# A nanobody against a Salinibacterium response regulator

How does a binder grip a surface where charged and greasy groups sit side by side? This site, on a response regulator transcription factor from Salinibacterium, is mostly helical and mixes aspartates and an arginine with alanines and leucines. Covering the nonpolar groups releases water, but covering a charge is costly unless the binder supplies a partner for it.

The target sequence is: MRLGPTVLLLRRQQDVAADTDALLDAGLTRRQADVLIALARTGGSNNELARELGMSESTVKKHLEGVFRVLQVTSRAAAVLQLRELTG

The starting nanobody (VHH) is: QVQLVESGGGLVQAGGSLRLSCAASGRTSSNLVTGWFRQAPGKEREFVAAIRRFRGTTYYADSVKGRFTISRDNAKNTVYLQMNSLKPEDTAVYYCAAIRGRFRNLRSEGSYDYWGQGTQVTVSS

The predicted pose of the binder on its target:
Amino acid sequence: MRLGPTVLLLRRQQDVAADTDALLDAGLTRRQADVLIALARTGGSNNELARELGMSESTVKKHLEGVFRVLQVTSRAAAVLQLRELTG
Amino acid sequence: QVQLVESGGGLVQAGGSLRLSCAASGRTSSNLVTGWFRQAPGKEREFVAAIRRFRGTTYYADSVKGRFTISRDNAKNTVYLQMNSLKPEDTAVYYCAAIRGRFRNLRSEGSYDYWGQGTQVTVSS
């Protein structure tokens, strides 16, 4: 069975909700969770994430620093790995 | 400080249904992540299902997916486990458990701060 576009969109929305719940339970703020989820989805630069999220680059950087502190990681790749482990 | 009380266990024939309840009480007994674990005789306690506190995302052990449903009634401060299509291998003591603080792994019993006394579920052939 091949998944159609509507089914894929519903699965994506469920993934975002589950990701958000797990990140909030780990101690992230909503904004920090939004940044990490976007990073995990796109792999984007801070500039690209800023454009997507309607923030300045410096604001994205500030949120990522908070993410690293809460998740006790030192890199973007490690933060994305932690997200996958928290939702597993 | 938080007390959890399970109810709804009992004897049921294979293919039947039961609904377990987990009522939370005490100071700051709202806004909890709640899970169900079970322990059959001679086996380690295992994860069954959980519901998160913010958006209520639900999680299930593979062995119960499609048969069990976890839900929450915030007004009654109660979490339910609806168990359908019960099998003899579902026979166990079922424990309700809850987390108040931060945690990483909701499937690990070590993450849970509060535990109920357990309720026996027996599924006969």
């Amino acid at each position: 069975m091949r998944l159609g576009p509507t089914v894929l969109l519903l699965r994506r929305q469920q993934d975002v909700a589950a990701d958000t719940d797990a990140l909030l339970d780990a101690g992230l703020t909503r904004r920090q969770a939004d940044v990490l989820i976007a990073l995990a989805r796109t792999g984007g630069s801070n500039n690209e994430l800023a454009r997507e999220l309607g923030m300045s680059e410096s604001t994205v950087k500030k949120h990522l620093e908070g993410v690293f502190r809460v998740l006790q990681v030192t890199s973007r790749a490690a933060a994305v790995l932690q997200l996958r482990e928290l939702t597993g | 400080q938080v007390q959890l009380v399970e109810s709804g266990g009992g004897l049921v024939q294979a293919g039947g249904s039961l609904r377990l309840s987990c009522a939370a009480s005490g100071r700051t007994s709202s806004n909890l992540v709640t899970g169900w674990f079970r322990q059959a005789p001679g086996k380690e306690r295992e994860f069954v299902a959980a519901i998160r506190r913010f958006r209520g995302t639900t999680y299930y052990a593979d062995s119960v997916k499609g048969r069990f449903t976890i839900s929450r009634d915030n007004a009654k401060n109660t979490v339910y486990l609806q168990m359908n299509s019960l099998k003899p291998e579902d026979t166990a003591v079922y424990y309700c458990a809850a987390i108040r603080g931060r945690f990483r792994n909701l499937r690990s019993e070590g993450s849970y701060d509060y535990w109920g006394q357990g309720t026996q579920v027996t599924v006969s052939s």

Every structure and outcome here comes from computational prediction, with no binding measured. Residues are numbered sequentially along each chain, without an antibody numbering scheme. Each design makes one change to the parent, meaning the best design so far.

## CDR3 and CDR2 along the aspartate helix

Problem: The binder's Phe103, in CDR3, rests against the target's Asp25, and their backbones share a hydrogen bond. Is the F103K variant predicted to be a weaker or stronger partner?

Solution: Much weaker, it appears, and the parent stays. The model cannot place this variant with confidence. Lysine might seem a natural match for aspartate, but the binder's Arg52 and Arg53 already pair with Asp25, so another positive charge may crowd them.

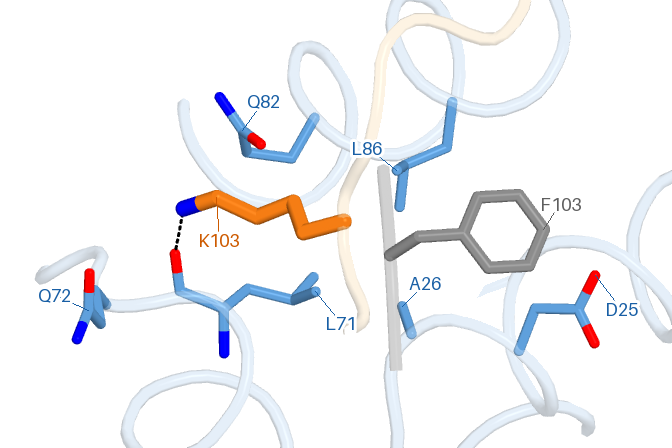
F103K near target Asp25, Ala26 and Leu86, with the old side chain gray, the new one orange and target residues blue. Throughout, dashed lines are the polar contacts of just the one model drawn; the text goes by what most predictions agree on, which may be fewer bonds.

Problem: In CDR2, the binder's Arg52 forms a salt bridge with target Asp25, lies against Asp21 and Ala22, and hydrogen-bonds to the Leu86 backbone. How does R52E affect the modelled bound state?

Solution: It is strongly destabilised, so the change is dropped. No reliable pose emerges. Glutamate puts a negative charge beside two target aspartates, probably turning attraction into repulsion.

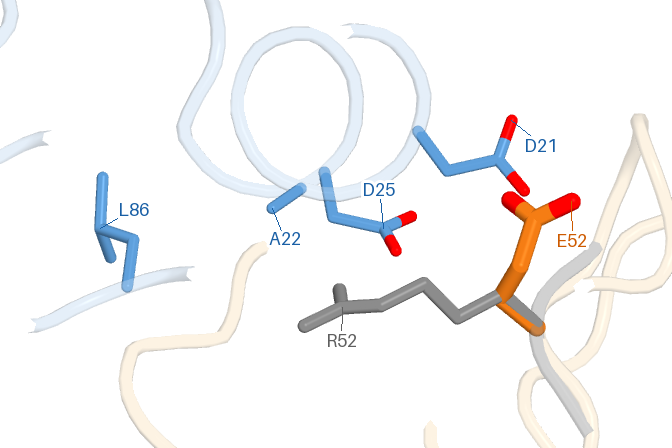
R52E overlaid on the parent's pose, with target Asp21, Ala22, Asp25 and Leu86.

Problem: The binder's Arg55, also in CDR2, touches target Ala17 and Asp21, bonds to Asp21 through its backbone, and sits near the like charge of Arg30. Might R55Y be expected to bind more poorly?

Solution: No; it should bind better, and it becomes the parent. Tyr55 keeps those contacts with Ala17 and Asp21, adds Thr20 and hydrogen-bonds to Arg30. The binder's Phe54 also gains a backbone hydrogen bond to Asp21. The likely benefit is that a neutral, polar ring replaces a repulsion with a favorable contact.

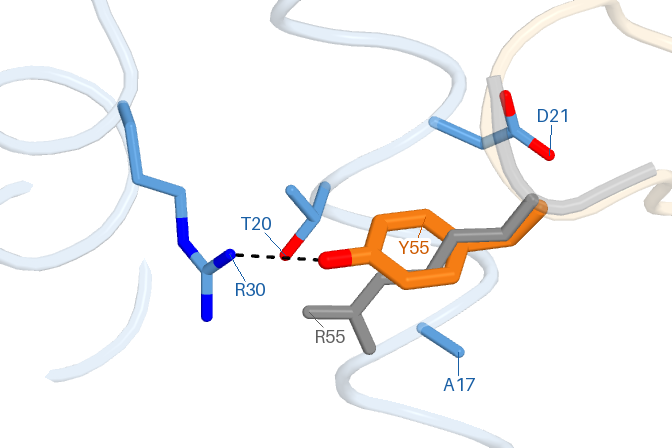
R55Y beside target Ala17, Thr20, Asp21 and Arg30.

Problem: The binder's Phe103 still leans on target Asp25 and pairs with its backbone. Does F103V make a weaker or stronger partner in the prediction?

Solution: Stronger, it appears, and Val103 joins Tyr55 in the parent. Valine preserves both interactions. The binder's Arg52 now packs against Asp25 too, while its Arg104 loses a hydrogen bond to target Gln82 and contact with Leu86. A compact, uncharged side chain may let the loops settle around Asp25, though this mix of gains and losses leaves the cause uncertain.

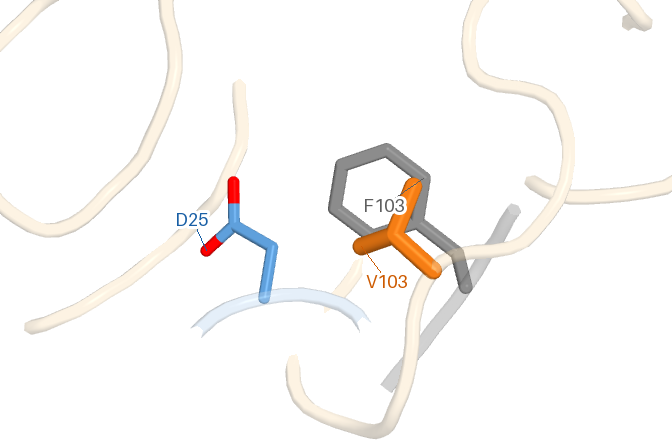
F103V against target Asp25.

## CDR2 on the aspartate helix

Problem: The binder's Arg52 now lies across target Asp21, Ala22 and Asp25, with its salt bridge and its bond to the Leu86 backbone intact. How would you characterise the predicted impact of R52N on the bound state?

Solution: The bound state is severely destabilised, and arginine stays. The variant has no dependable docking position. Asparagine can donate hydrogen bonds, but it is neutral and probably too short to link Asp25 with Leu86.

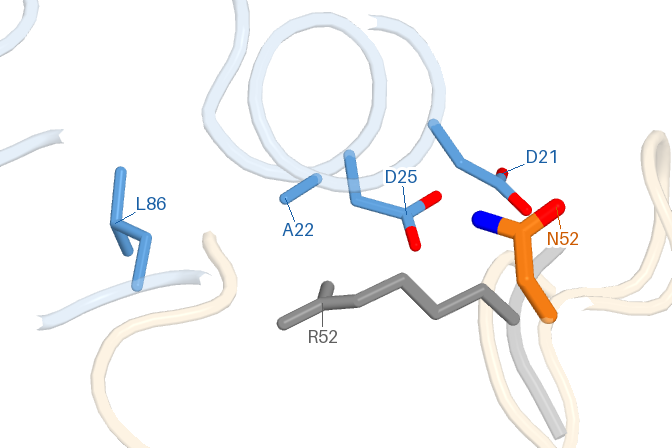
R52N superimposed on the parent's pose, near target Asp21, Ala22, Asp25 and Leu86.

Problem: The binder's Tyr55 contacts target Thr20 and Asp21, with hydrogen bonds to Arg30 and, through its backbone, Asp21. Might Y55I be expected to bind more poorly?

Solution: Yes, far poorer binding is expected, and the parent stands. The model settles on no convincing complex. Isoleucine offers Arg30 no polar partner, and its branching close to the backbone may fit this turn badly.

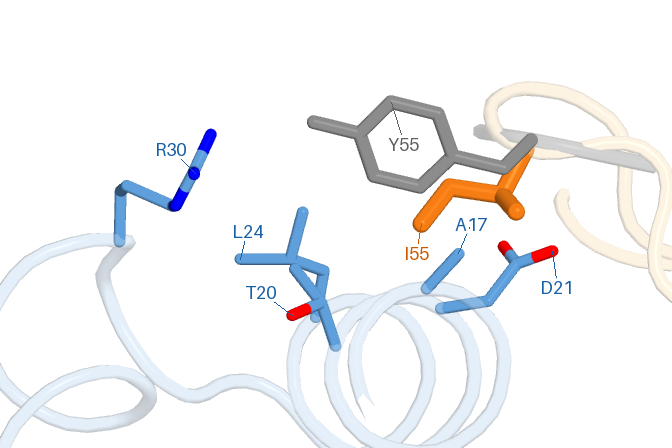
Y55I laid onto the parent's pose, with target Ala17, Thr20, Asp21, Leu24 and Arg30.

Problem: The binder's Phe54 covers target Leu24 and Asp25, and its backbone hydrogen-bonds to Asp21. Is F54A predicted to be a weaker or stronger partner?

Solution: Weaker, it appears, so phenylalanine remains. Ala54 keeps the backbone bond but reaches neither Leu24 nor Asp25. The ring probably contributes by shielding the nonpolar leucine from water.

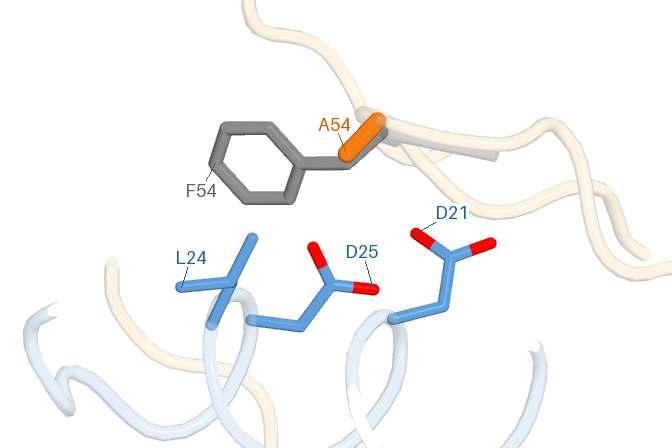
F54A facing target Asp21, Leu24 and Asp25.

## CDR3 at the rim

Problem: The binder's Arg107 hydrogen-bonds to the backbone of Gly88, the last residue of the target sequence. What does R107S do to the computed bound state?

Solution: It is destabilised, and the change is discarded. Ser107 makes no consistent contact with the target. Serine is presumably too short to span the gap, which suggests that even this peripheral bond is useful.

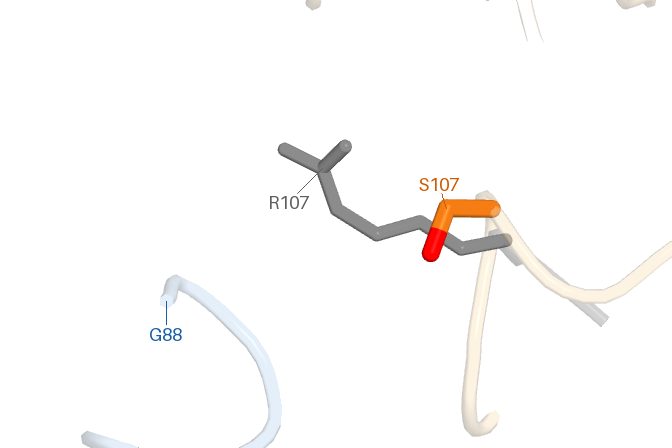
R107S and target Gly88.

Problem: The binder's Arg102 lies over target Ala26 and Gly27. Might R102V be expected to bind more poorly?

Solution: No; binding should be similar, and with no clear gain the parent is kept. Val102 touches only Ala26, while the binder's Arg104 gains a hydrogen bond to the backbone of target Val70. Arg102 has no salt bridge to the target to lose, which may explain the tolerance.

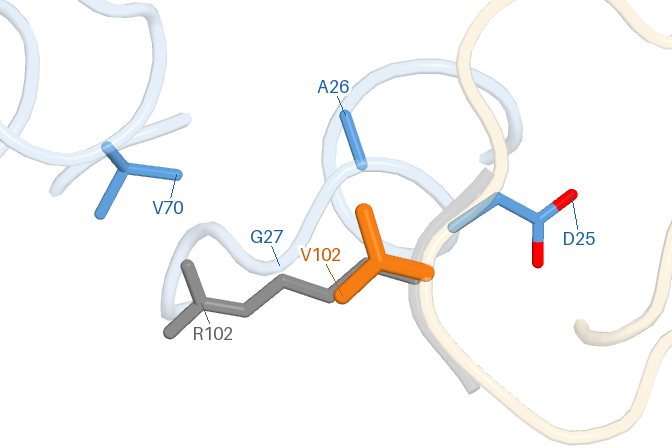
R102V near target Asp25, Ala26, Gly27 and Val70.

## The contacts around the target's Asp25

Problem: The binder's Arg52 ties target Asp25 to the Leu86 backbone while resting on Asp21 and Ala22. Is R52Q a weaker or stronger partner in the model?

Solution: Far weaker, it appears, and it is not carried forward. The placement of the nanobody becomes uncertain. Glutamine is longer than asparagine yet also fails, suggesting that an amide cannot replace arginine's charge and reach.

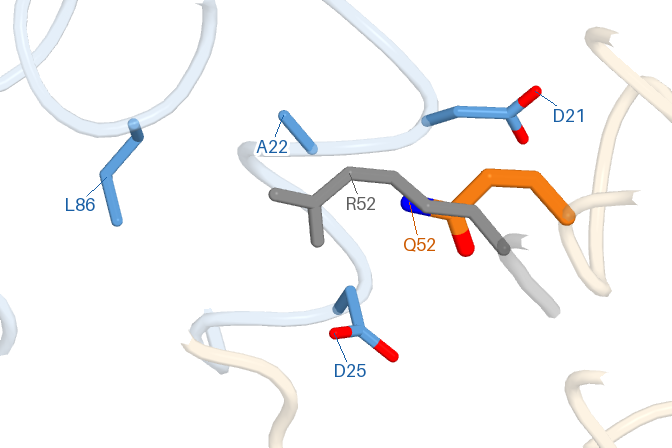
R52Q among target Asp21, Ala22, Asp25 and Leu86.

Problem: Besides its polar bonds to target Asp25 and Leu86, the binder's Arg52 packs along Asp21, Ala22 and Asp25. How would you characterise the predicted impact of R52Y?

Solution: The bound state is greatly destabilised, leaving the parent in place. No trustworthy pose is found. Tyrosine supplies bulk and a hydrogen-bond donor, but its rigid, neutral ring seems unable to stand in for a flexible cation.

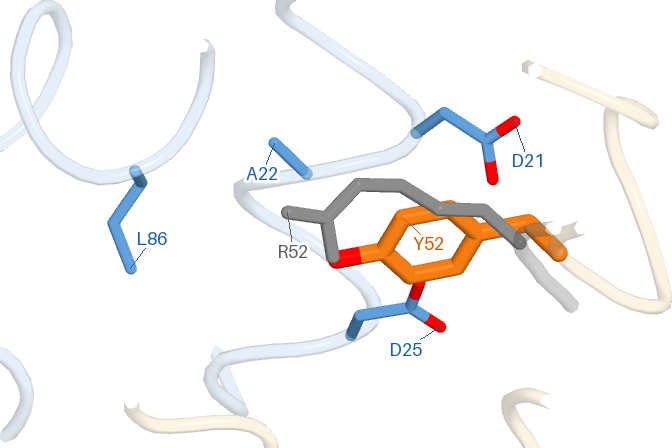
R52Y overlaid on the parent's pose, beside target Asp21, Ala22, Asp25 and Leu86.

Problem: The binder's Val103 sits against target Asp25, with a hydrogen bond between their backbones. Might V103I be expected to bind more poorly?

Solution: No; binding should be about the same, and valine is retained. Ile103 makes the same contacts, so there seems to be room for one more carbon. The binder's Arg104 picks up packing with target Ala26 and Leu86 and a hydrogen bond to Gln82, but these bring no clear advantage.

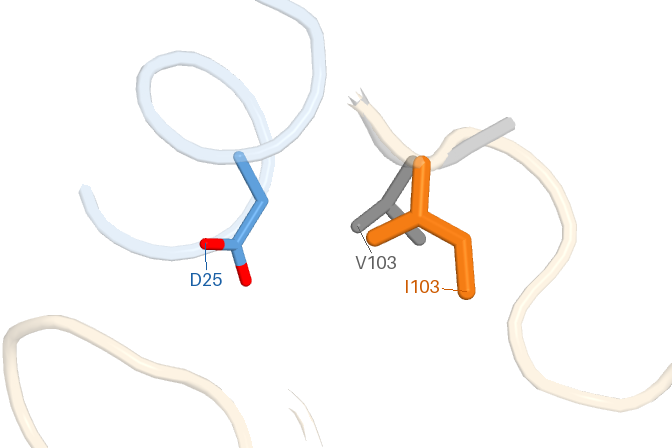
V103I next to target Asp25.

## Around the target's leucines

Problem: In the parent, the binder's Arg104 only grazes target Val70, Leu71, Gln72, Gln82 and Leu86. Is R104F predicted to be a weaker or stronger partner?

Solution: Stronger, it appears, and the parent now carries R55Y/F103V/R104F. Phe104 settles against target Ala26 and Leu86. A hydrophobic ring probably suits these nonpolar residues better than a loosely held charge that is costly to take out of water.

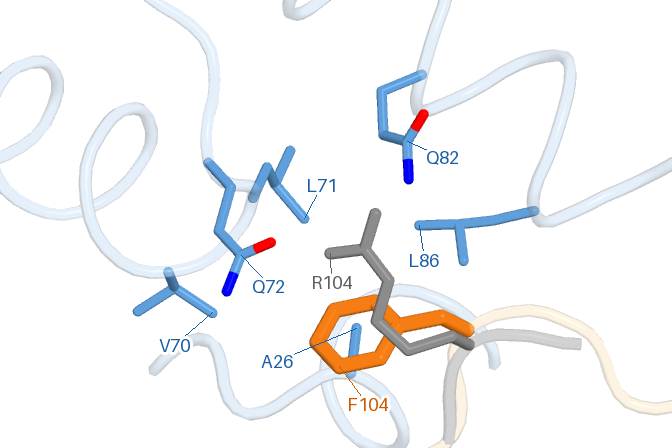
R104F with target Ala26, Val70, Leu71, Gln72, Gln82 and Leu86.

Problem: The binder's Phe54 presses on target Leu24 and Asp25 and bonds to Asp21 through its backbone. How does F54L affect the modelled bound state?

Solution: It is strongly destabilised, so the ring stays. Leu54 just brushes Asp21 and Leu24, and the backbone bond is gone. Being hydrophobic is apparently not enough. Since alanine kept that bond, leucine's branched shape may be displacing the loop from the helix.

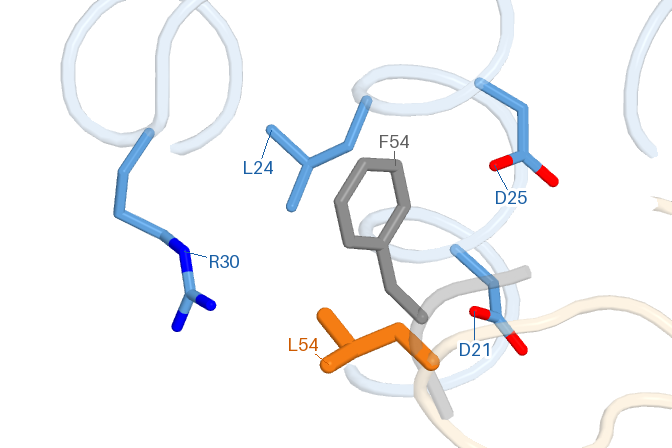
F54L near target Asp21, Leu24, Asp25 and Arg30.

## CDR2 beside the target's Arg30 and aspartates

Problem: The binder's Tyr55 spans target Ala17, Thr20 and Asp21, and hydrogen-bonds to Asp21 and Arg30. Might Y55R, which restores the starting residue, be expected to bind more poorly?

Solution: Yes, much poorer binding is expected, and tyrosine is kept. Arg55 holds on to Ala17 and Asp21 but loses Thr20 and the bond to Arg30. Two positive charges are close again, and their repulsion likely adds to the cost.

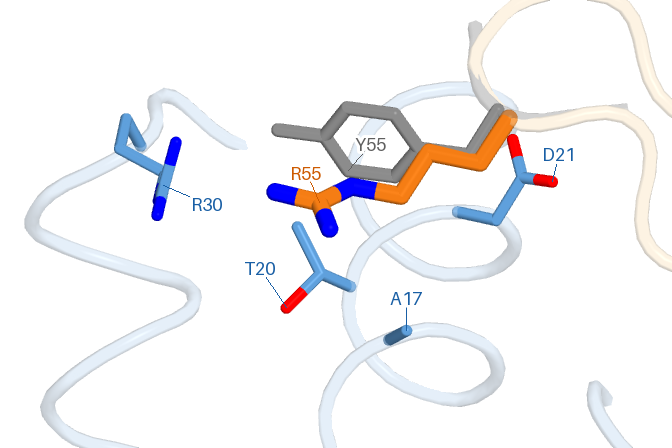
Y55R alongside target Ala17, Thr20, Asp21 and Arg30.

Problem: The binder's Tyr55 uses its backbone to bond to target Asp21 and its side chain to reach Ala17, Thr20 and Arg30. Is Y55A predicted to be a weaker or stronger partner?

Solution: Weaker, it appears, and the parent is unchanged. Ala55 retains only the packing and backbone bond with Asp21. Alanine has no charge to repel Arg30, so the loss suggests that tyrosine's own contacts matter too.

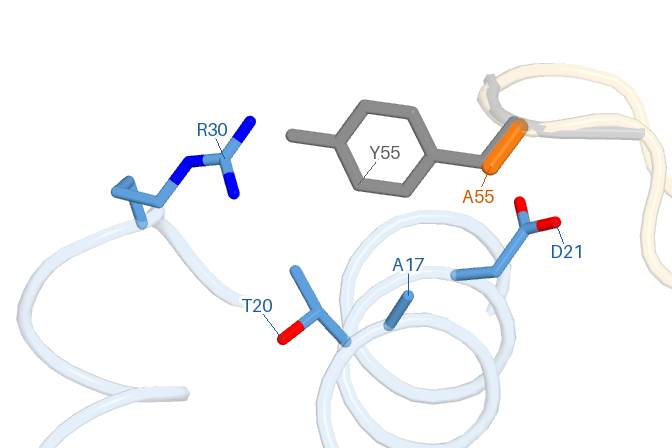
Y55A opposite target Ala17, Thr20, Asp21 and Arg30.

Problem: The binder's Arg52 touches target Asp21 and Ala22, pairs with Asp25 and bonds to the Leu86 backbone. How would you characterise the predicted impact of R52S?

Solution: The bound state is heavily destabilised, and the change is rejected. The model gives no credible arrangement of the two proteins. Serine lacks both charge and length, as probably needed to join these parts of the target.

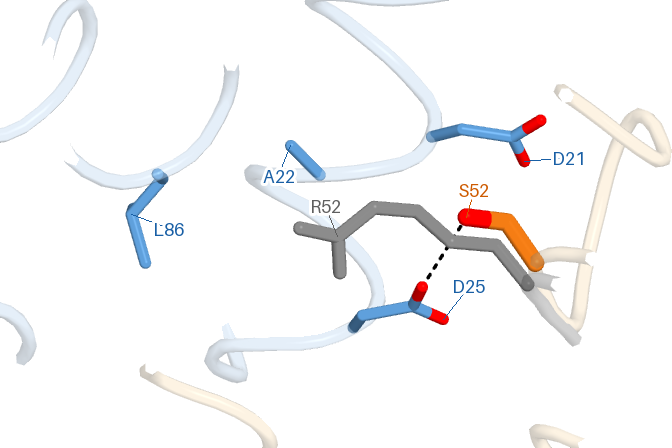
R52S superimposed on the parent's pose, with target Asp21, Ala22, Asp25 and Leu86.

## What the target wants

The best design is R55Y/F103V/R104F. It is predicted to bind far better than the starting nanobody, and its interface is modelled with confidence.

Its sequence is: QVQLVESGGGLVQAGGSLRLSCAASGRTSSNLVTGWFRQAPGKEREFVAAIRRFYGTTYYADSVKGRFTISRDNAKNTVYLQMNSLKPEDTAVYYCAAIRGRVFNLRSEGSYDYWGQGTQVTVSS

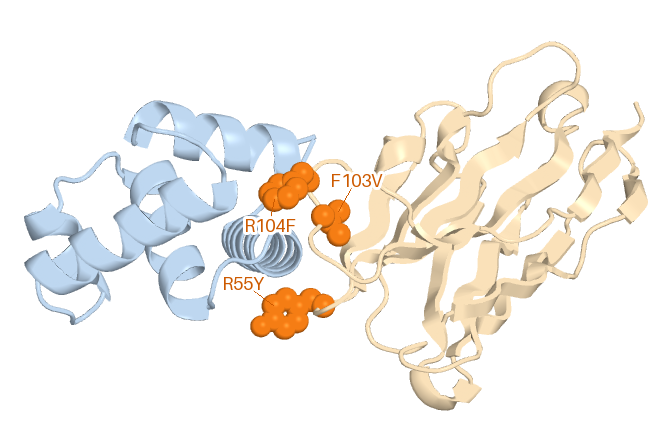
The final complex, with the target pale blue, the binder pale orange and the side chains that differ from the start as orange spheres.

The predictions favor a binder anchored on the target's two aspartates. Asp25 takes salt bridges from the binder's Arg52 and Arg53, while Asp21 takes hydrogen bonds from the backbone of binder residues 54 to 57 and from the Thr57 side chain. Arg52 looks essential, since glutamate, asparagine, glutamine, tyrosine and serine all lose the pose. Arg53 and Thr57 are never changed, so their importance is inferred from contacts alone.

Around that anchor, the predictions favor aromatic rings on the binder: Phe54 over target Leu24, Tyr55 along Ala17 and Thr20 with a bond to Arg30, and Phe104 against Ala26 and Leu86. Binder position 103 does best with valine or isoleucine, its backbone paired with that of Asp25. At the rim, Arg107 is worth keeping for its reach to target Gly88, while position 102 accepts arginine or valine.

The models argue against a positive charge at binder positions 55 and 103, a loosely held arginine at 104, and aliphatic substitutes for the rings at 54 and 55. On this partly acidic surface, positive charge appears to help where it has a specific partner to reach.